# Swapping residues in a nanobody against a Cucurbita proteinase inhibitor

The target is cysteine proteinase inhibitor 5-like, from Cucurbita.

Target sequence: MKSYSTSLFLVLLLPILAIAQNENQVGSWKPIANVNDPQIQEIGKFAVKENNLESKNSLVYKRVVSGESQVVSGINYRLVIEVKDGSSDAQYQAVVLEKKWEHSKQLVSFTRLT

Starting nanobody, numbered sequentially rather than by an antibody scheme: AVQLQASGGGFVQPGGSLRLSCAASGFTFSDFTMGWFRQAPGKEREFVSAIRANGLRTYYADSVKGRFTISRDNSKNTVYLQMNSLRAEDTATYYCAAVRYFSPNSGGYQYWGQGTQVTVSS

Computed backbone of the complex, before any changes:
């Protein structure tokens, strides 16, 4: 509620300062508040499925541990995914690009965490 | 340097057949999904077909299902597109492309060939 004359008008005309102070700027990575959201779980399952289709591994999806999203031309999801790898648990970082207007997803990267 | 060399295009009458080849070098071919795209003058480049690195999964645009068959020979670093029952609307420049993980969209592909022309006309 800062609508005072020229100084507040300059603050409004300089939304760059407000945007620079806003961690949710376009193109920045934002934490996913609820990784148990069904849509986030489906992205995680998609990533594991796509990796299994391109590799000879048979990882079993367990859960999304954490993640971030980024608005681009679509939405990039960067998820930490727990899987079963044979008898052991493992974690992978996956990047998935979703373009809802094309009803498409693409796995961009799938990297084992150490 | 990465190279994708598409060949096998030409002129054909409606109902005819052509077989396209795309020879790859400069990357580990057996780790990549290979795709075919096409572009007619004045149109957007569109997905035609793709085959995953191990050859076990294939994908086709609805417009070519039942008429086109994609295959690969990892020992020759080559992907093929057998095109049967060709129609005038199949006239386009056909491009092969490579990507680590499958995408139906051209923007997802990392490496591109120069293309080969297919012209279907009576």
């Amino acid at each position: 509620m800062k609508s005072y004359s020229t100084s507040l008008f300059l603050v409004l005309l300089l939304p760059i300062l407000a945007i620079a102070q806003n961690e949710n700027q376009v193109g920045s990575w934002k934490p996913i508040a609820n990784v148990n959201d069904p849509q986030i779980q489906e992205i995680g399952k998609f990533a594991v499925k796509e990796n299994n289709l391109e590799s000879k591994n048979s990882l079993v999806y367990k859960r999304v541990v954490s993640g971030e999203s980024q608005v681009v031309s679509g939405i990039n999801y960067r998820l930490v995914i727990e899987v079963k790898d044979g008898s052991s648990d493992a974690q992978y970082q996956a990047v998935v690009l979703e373009k809802k207007w094309e009803h498409s997803k693409q796995l961009v990267s799938f990297t084992r965490l150490t | 340097a990465v190279q994708l060399q598409a060949s096998g295009g030409g002129f054909v009458q409606p109902g005819g057949s052509l077989r396209l080849s795309c020879a790859a070098s400069g990357f580990t071919f057996s780790d990549f999904t290979m795709g075919w795209f096409r572009q007619a003058p004045g149109k957007e480049r569109e997905f035609v077909s793709a085959i995953r690195a191990n050859g076990l999964r294939t994908y086709y645009a609805d417009s070519v299902k039942g008429r086109f068959t994609i295959s690969r020979d990892n020992s020759k670093n080559t992907v093929y597109l057998q095109m049967n029952s060709l129609r005038a609307e199949d006239t386009a420049t056909y491009y092969c492309a490579a990507v680590r993980y499958f995408s139906p969209n051209s923007g997802g592909y990392q490496y591109w060939g120069q293309g080969t022309q297919v012209t279907v006309s009576s």

All structures and binding effects described here are predictions, not measurements.

## V99H and N105Q

What happens when the binder's CDR3 loop takes both V99H and N105Q? Computed binding goes down sharply, and the starting design remains the incumbent.

Binder V99 only grazes target Q106, while binder N105 hydrogen-bonds to target E102 and S104. The variant has no reliable bound pose, so its contacts are unknown. The longer glutamine may misplace those bonds, or histidine may crowd the loop, but the pair cannot tell us which.

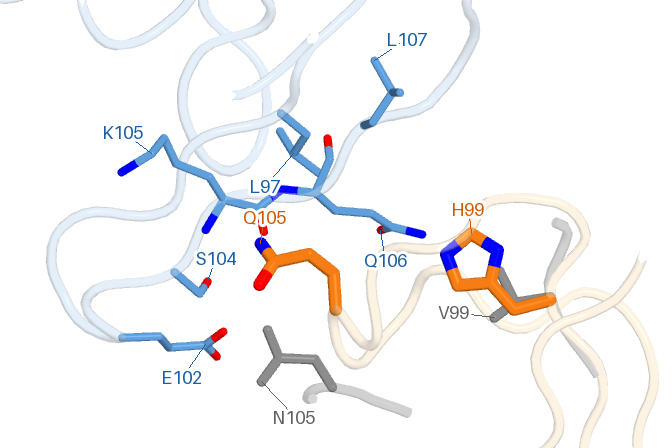
V99H and N105Q laid onto the incumbent's pose near target E102, S104 and Q106, with old side chains gray, new ones orange and target residues blue. Dashes in these pictures mark polar contacts in a single prediction; a bond that most other predictions lack is treated as absent in the text.

## A53H

How does the binder fare with A53H in CDR2? This swap is predicted to weaken binding greatly.

The alanine lightly brushes target E54, a helix residue. With histidine there, the binder cannot be placed with confidence, perhaps because a ring will not fit where a methyl group does.

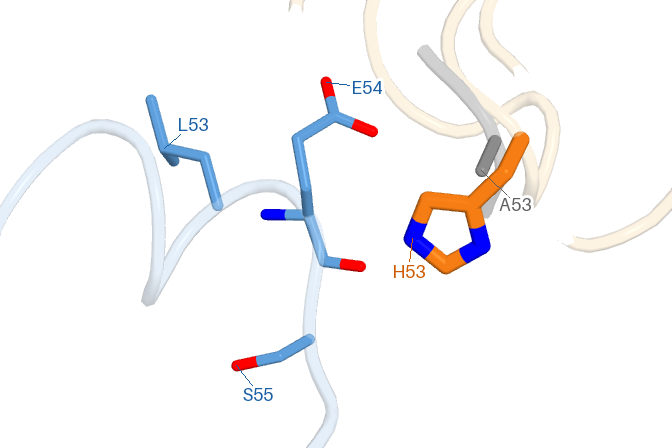
A53H beside target L53, E54 and S55.

## P104T

Does P104T in the binder's CDR3 make a difference? Yes, predicted affinity is much lower.

The proline makes only glancing contact with target S104, yet the threonine variant finds no convincing pose. Contacts do not explain so large a loss, though a change in loop shape might.

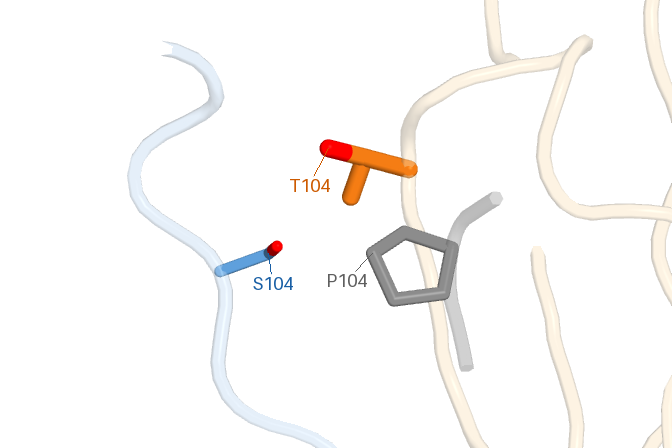
P104T next to target S104.

## Y101T

What follows from Y101T, which puts a small polar side chain in CDR3? The variant underperforms badly in silico.

Binder Y101 rests against target E54 and the strand residues L107, V108 and S109, and makes a backbone hydrogen bond to target Q106. Threonine probably cannot span helix and strand as the ring does, and no dependable complex emerges.

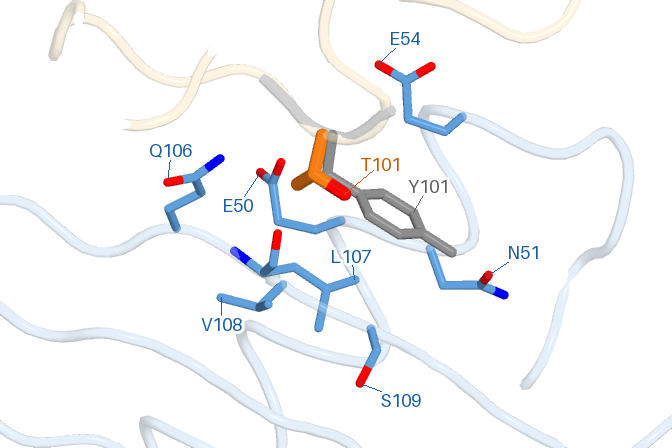
Y101T laid onto the incumbent's pose, with target E54 and Q106 through S109.

## G108L

And if binder CDR3 gains a side chain through G108L? Computed binding falls steeply.

The glycine makes a backbone hydrogen bond to target Q106, whereas the leucine variant's placement is uncertain. Leucine's particular length and shape may suit this spot poorly, which need not hold for every side chain.

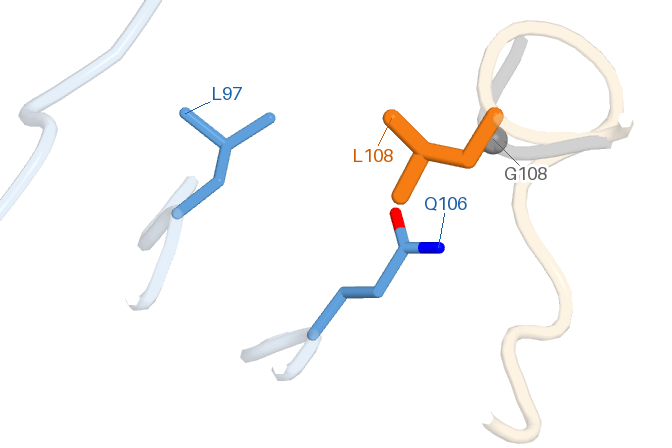
G108L overlaid on the incumbent's pose near target L97 and Q106.

## Y101F

What does removing a hydroxyl from binder CDR3 with Y101F do? Predicted affinity is essentially unchanged, so the incumbent keeps its tyrosine.

Phenylalanine lies against the same target residues, E54, L107, V108 and S109. It also reaches target F110, while the backbone bond to target Q106 drops out. Set beside Y101T, this suggests that the ring does the work and the hydroxyl is dispensable.

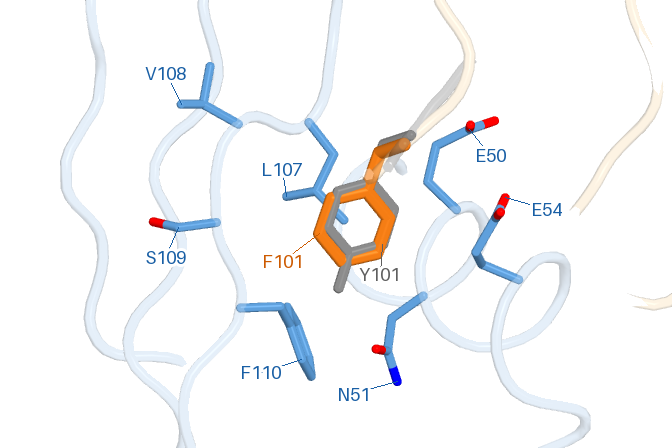
Y101F among target E54 and L107 through F110.

## R52Y and F102W

How do R52Y in CDR2 and F102W in CDR3 work together? They are predicted to impair binding severely.

Binder R52 forms salt bridges with target E50 and E54 and leans on target L53 and E54. Binder F102 just skims target E50, E54 and Q106. The variant lacks a trustworthy pose. Losing a positive charge beside two glutamates is a plausible cause, although tryptophan's bulk could contribute.

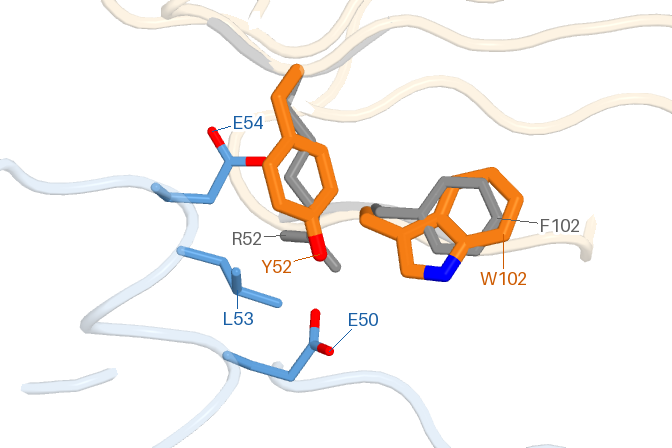
R52Y and F102W laid onto the incumbent's pose by target E50, L53 and E54.

## N54S and G108V

What comes of pairing N54S in CDR2 with G108V in CDR3? Computed binding goes up sharply, and both swaps carry forward in a new incumbent.

Binder N54 scarcely reaches target L53, but the serine replacing it makes a backbone-to-backbone hydrogen bond with target E54 and sits against target K56. Binder V108 only grazes target Q106, giving up the glycine's hydrogen bond.

Other contacts shift too. Binder T33 adds a backbone bond to target E54, binder A53 settles against that glutamate, and binder L56 meets target K56. Meanwhile binder S103 stops pressing on target Q106, and binder N105 loses its bonds to target E102 and S104. The smaller serine may let CDR2 sit closer to the end of the helix, but neither swap is tested alone, so neither can claim the gain.

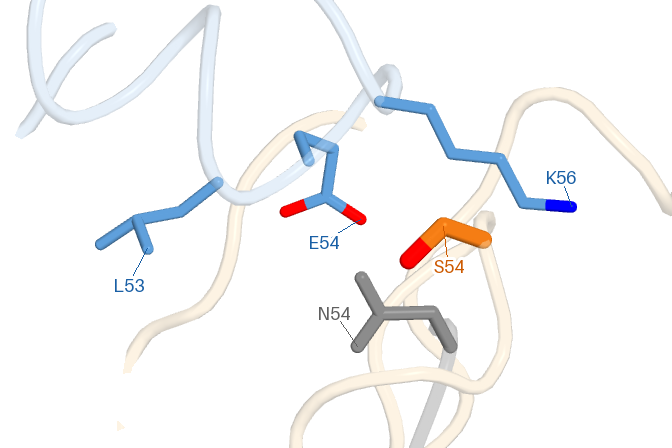
N54S with target L53, E54 and K56.

## T33A

What is the effect of trimming binder CDR1 with T33A? Predicted affinity is far lower than the new incumbent's.

The threonine holds target E54 through both side-chain and backbone hydrogen bonds. Alanine has no hydroxyl to offer, and the variant finds no secure pose, which suggests that this small polar contact helps position the binder.

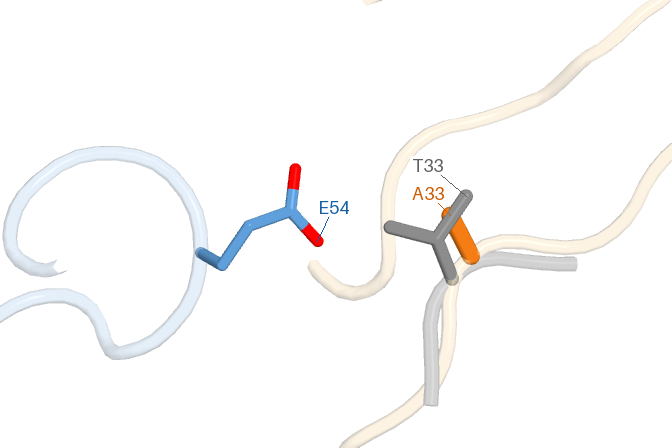
T33A beside target E54.

## R52S and S54W

Suppose CDR2 takes R52S and S54W: what then? The pair is predicted to weaken binding greatly, leaving no credible complex.

Serine cannot reproduce binder R52's salt bridges to target E50 and E54. Tryptophan may also be too large where binder S54 approaches the backbone of target E54 and touches target K56. Either swap could account for the loss.

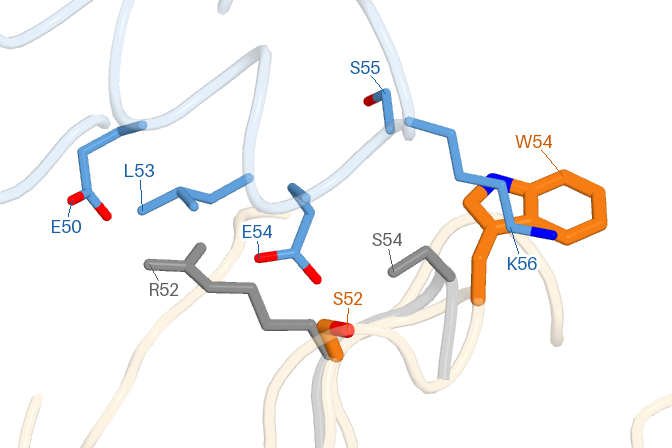
R52S and S54W overlaid on the incumbent's pose near target E50, E54 and K56.

## L56Y and Y101W

How does the binder respond to L56Y in CDR2 with Y101W in CDR3? It underperforms the incumbent by a wide margin in silico.

Binder L56 rests on target K56, and binder Y101 lies between target E54 and the strand. Both replacements are larger and might overfill these sites, but with two swaps and no reliable pose, the cause stays open.

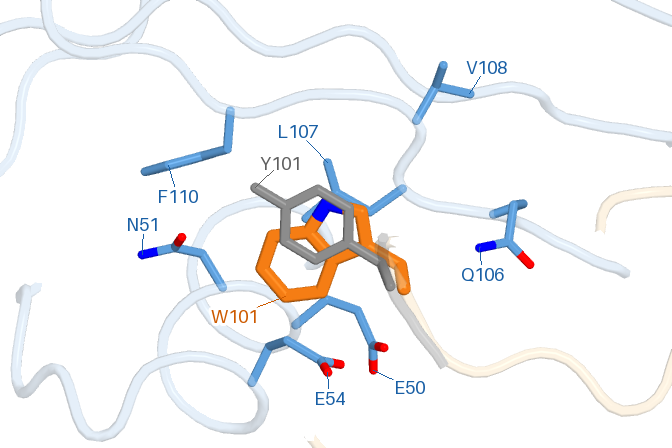
Y101W laid onto the incumbent's pose among target E54, L107, V108 and F110.

## R52N and F102T

Where do R52N in CDR2 and F102T in CDR3 lead? Computed binding goes down a long way, and the bound arrangement becomes uncertain.

Neutral asparagine cannot form binder R52's salt bridges. In this incumbent, binder F102 makes backbone hydrogen bonds to target E54 and Q106. Threonine could keep those in principle, but losing the ring may alter the loop that presents them.

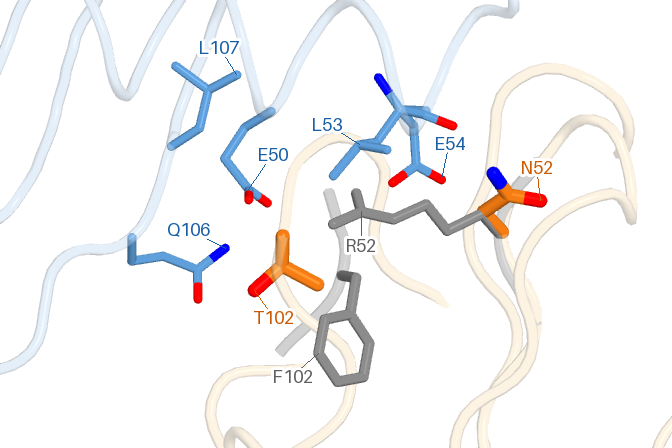
R52N and F102T on the incumbent's pose, with target E50, E54 and Q106.

## T33H

What about histidine in binder CDR1, through T33H? The swap is predicted to impair binding heavily.

Histidine can form hydrogen bonds, yet the variant gives no convincing pose to replace threonine's hold on target E54. Together with T33A, this suggests that the position needs a polar group of suitable size and reach.

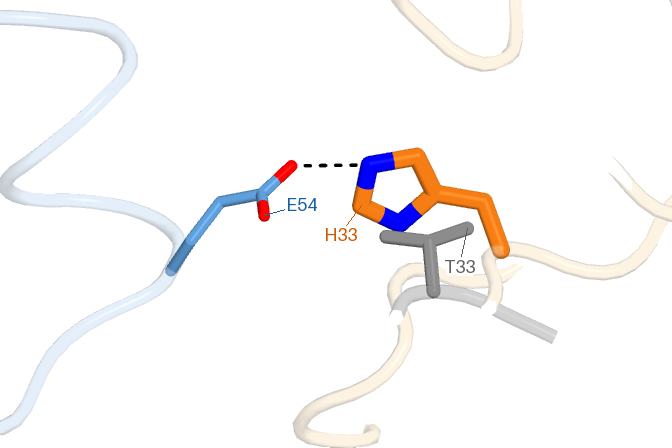
T33H next to target E54.

## Y101H and F102Y

What happens when neighboring CDR3 rings change through Y101H and F102Y? Predicted affinity is much lower, with no dependable placement of the binder.

Histidine is smaller and more polar than binder Y101 and may cover target L107 and V108 less well. A new hydroxyl at binder position 102 could also disturb the backbone bonds to target E54 and Q106. The two effects cannot be separated here.

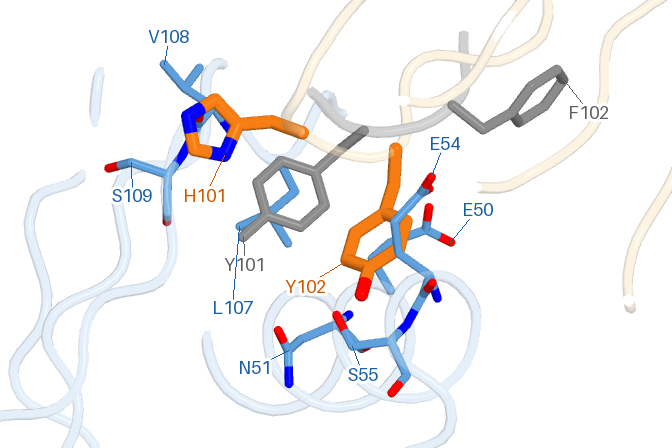
Y101H and F102Y laid onto the incumbent's pose near target E54, L107 and V108.

## S30D and V108P

How does S30D in CDR1 combine with V108P in CDR3? The variant underperforms markedly in silico.

Binder S30 has no lasting contact with the target, and binder V108 merely brushes target Q106, so contacts say little about why the pose becomes unreliable. Proline might distort CDR3, or aspartate might be unwelcome near an acidic site.

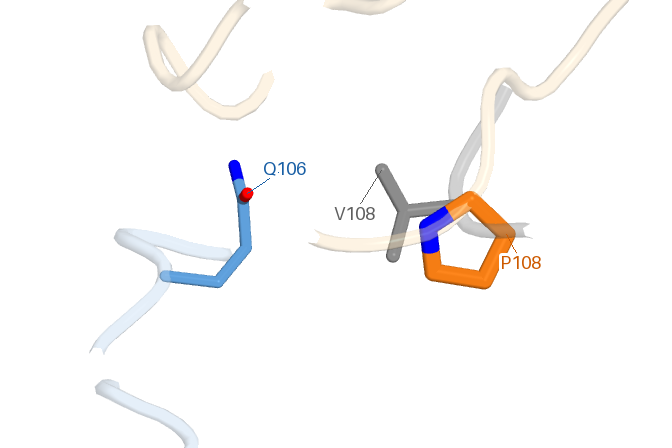
Binder V108P overlaid on the incumbent's pose beside target Q106.

## R52N and L56E

What if R52N and L56E shift the charge of CDR2? Computed binding drops steeply, and no trustworthy pose remains.

The swaps remove binder R52's charge from beside target E50 and E54 and replace the leucine that lies against target K56. Glutamate could in theory pair with that lysine, but any such benefit appears too small to offset what is lost.

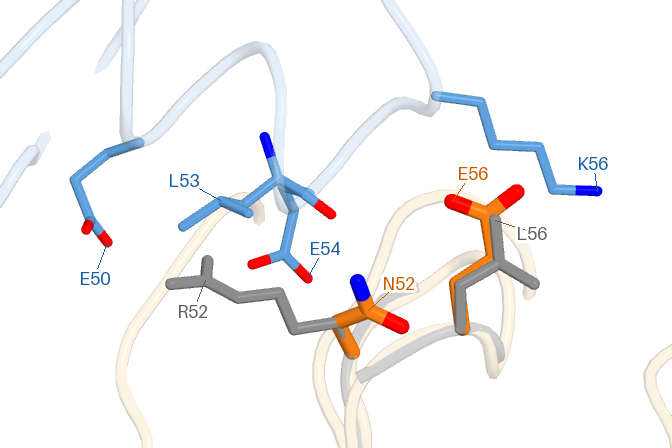
R52N and L56E on the incumbent's pose, with target E50, L53, E54 and K56.

## A53Y and L56W

What do two aromatic swaps in CDR2, A53Y and L56W, bring? They are predicted to weaken binding substantially.

Binder A53 now sits against target E54 and makes a backbone hydrogen bond to it, while binder L56 contacts target K56. The variant cannot be placed reliably. Crowding would fit the earlier A53H result, though tryptophan may share the responsibility.

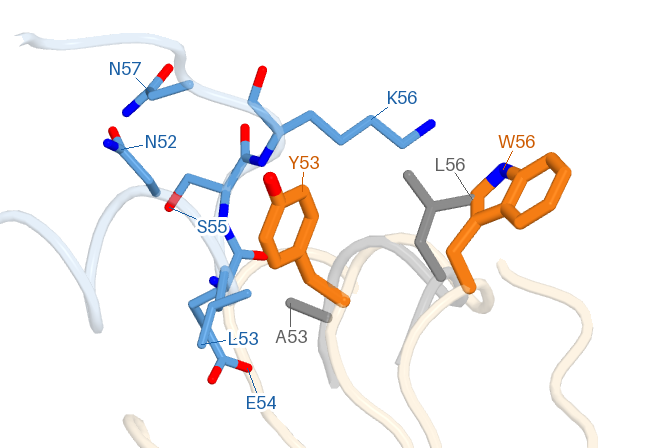
A53Y and L56W laid onto the incumbent's pose along target N52 through N57.

## P104R

How does the binder fare with P104R in CDR3? Predicted affinity is higher, and this variant becomes the incumbent.

Neither the proline nor the arginine keeps a steady contact with the target here, so direct contacts do not explain the gain. Long-range attraction to the target's glutamates is one possibility. Simply removing proline seems a poorer explanation given P104T, although that swap is tested in the starting design.

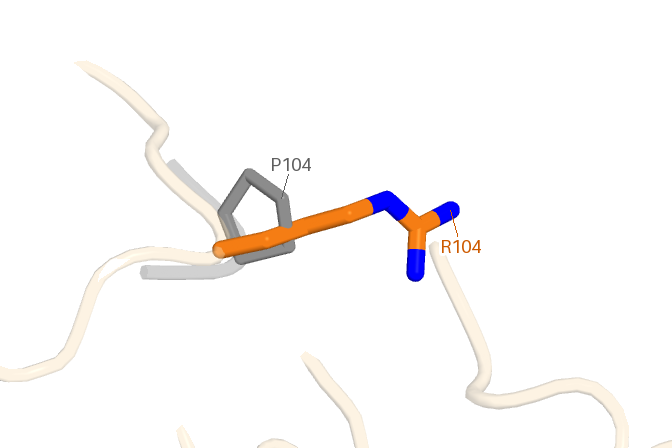
P104R, with no target residue close enough to be drawn.

## Y101V

What results from placing valine in binder CDR3 with Y101V? Computed binding goes down sharply, and the incumbent stands.

The tyrosine still covers target E54, L107, V108 and S109 and bonds to target Q106, whereas the valine variant has no secure pose. Valine is hydrophobic but, like threonine, probably lacks the ring's reach and flat surface.

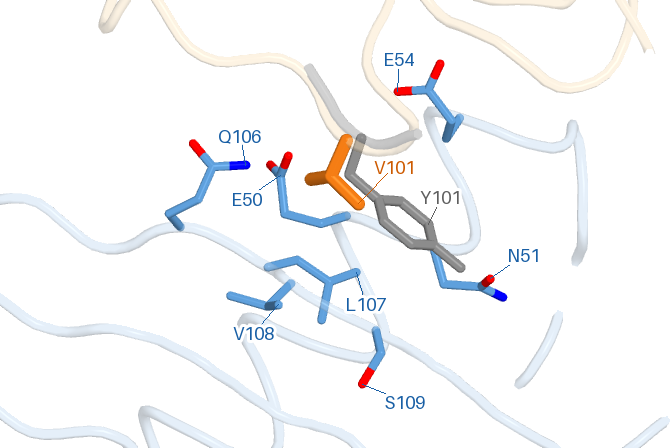
Y101V overlaid on the incumbent's pose near target E54 and Q106 through S109.

## The resulting design

The best design overall carries N54S, P104R and G108V. It far outperforms the start in silico, and its interface is predicted with moderate confidence.

Final sequence: AVQLQASGGGFVQPGGSLRLSCAASGFTFSDFTMGWFRQAPGKEREFVSAIRASGLRTYYADSVKGRFTISRDNSKNTVYLQMNSLRAEDTATYYCAAVRYFSRNSGVYQYWGQGTQVTVSS

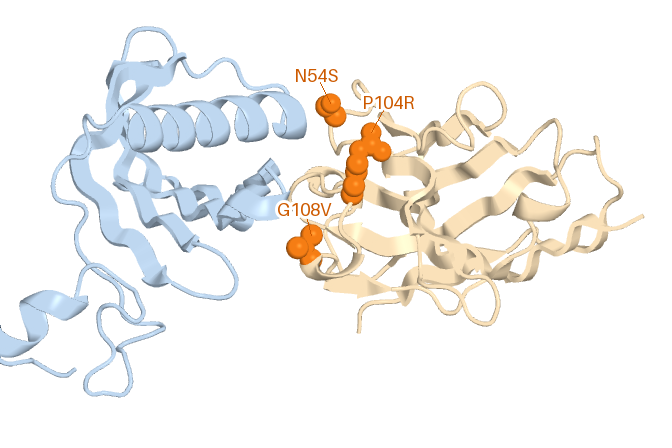
The whole final complex, with the target pale blue, the binder pale orange and the side chains that differ from the start as orange spheres.

## What this target wants from a binder

The predictions favor a binder that surrounds target E54 with all three CDR loops. Binder T33 supplies a short hydrogen-bonding side chain, and binder R52 offers a long, positive one to target E50 and E54, although the evidence for arginine comes only from paired swaps. Small residues at binder positions 53 and 54 appear to allow close backbone bonds, while binder L56 and R57 rest on target K56 and L53, respectively.

Toward the target's strand, the predictions favor tyrosine or phenylalanine at binder position 101, with binder F102, S103 and V108 gathered around target Q106. Valine at binder position 108 is supported only together with serine at 54. Arginine is favored at binder position 104, despite making no steady contact.

The predictions argue against alanine or histidine at binder position 33, a bulky ring at 53 and a short branched side chain at 101. Less directly, they argue against removing the charge at 52 or enlarging 54 and 56. Overall, they favor a compact, positively charged CDR2 against the acidic helix and a six-membered aromatic ring reaching across to the strand.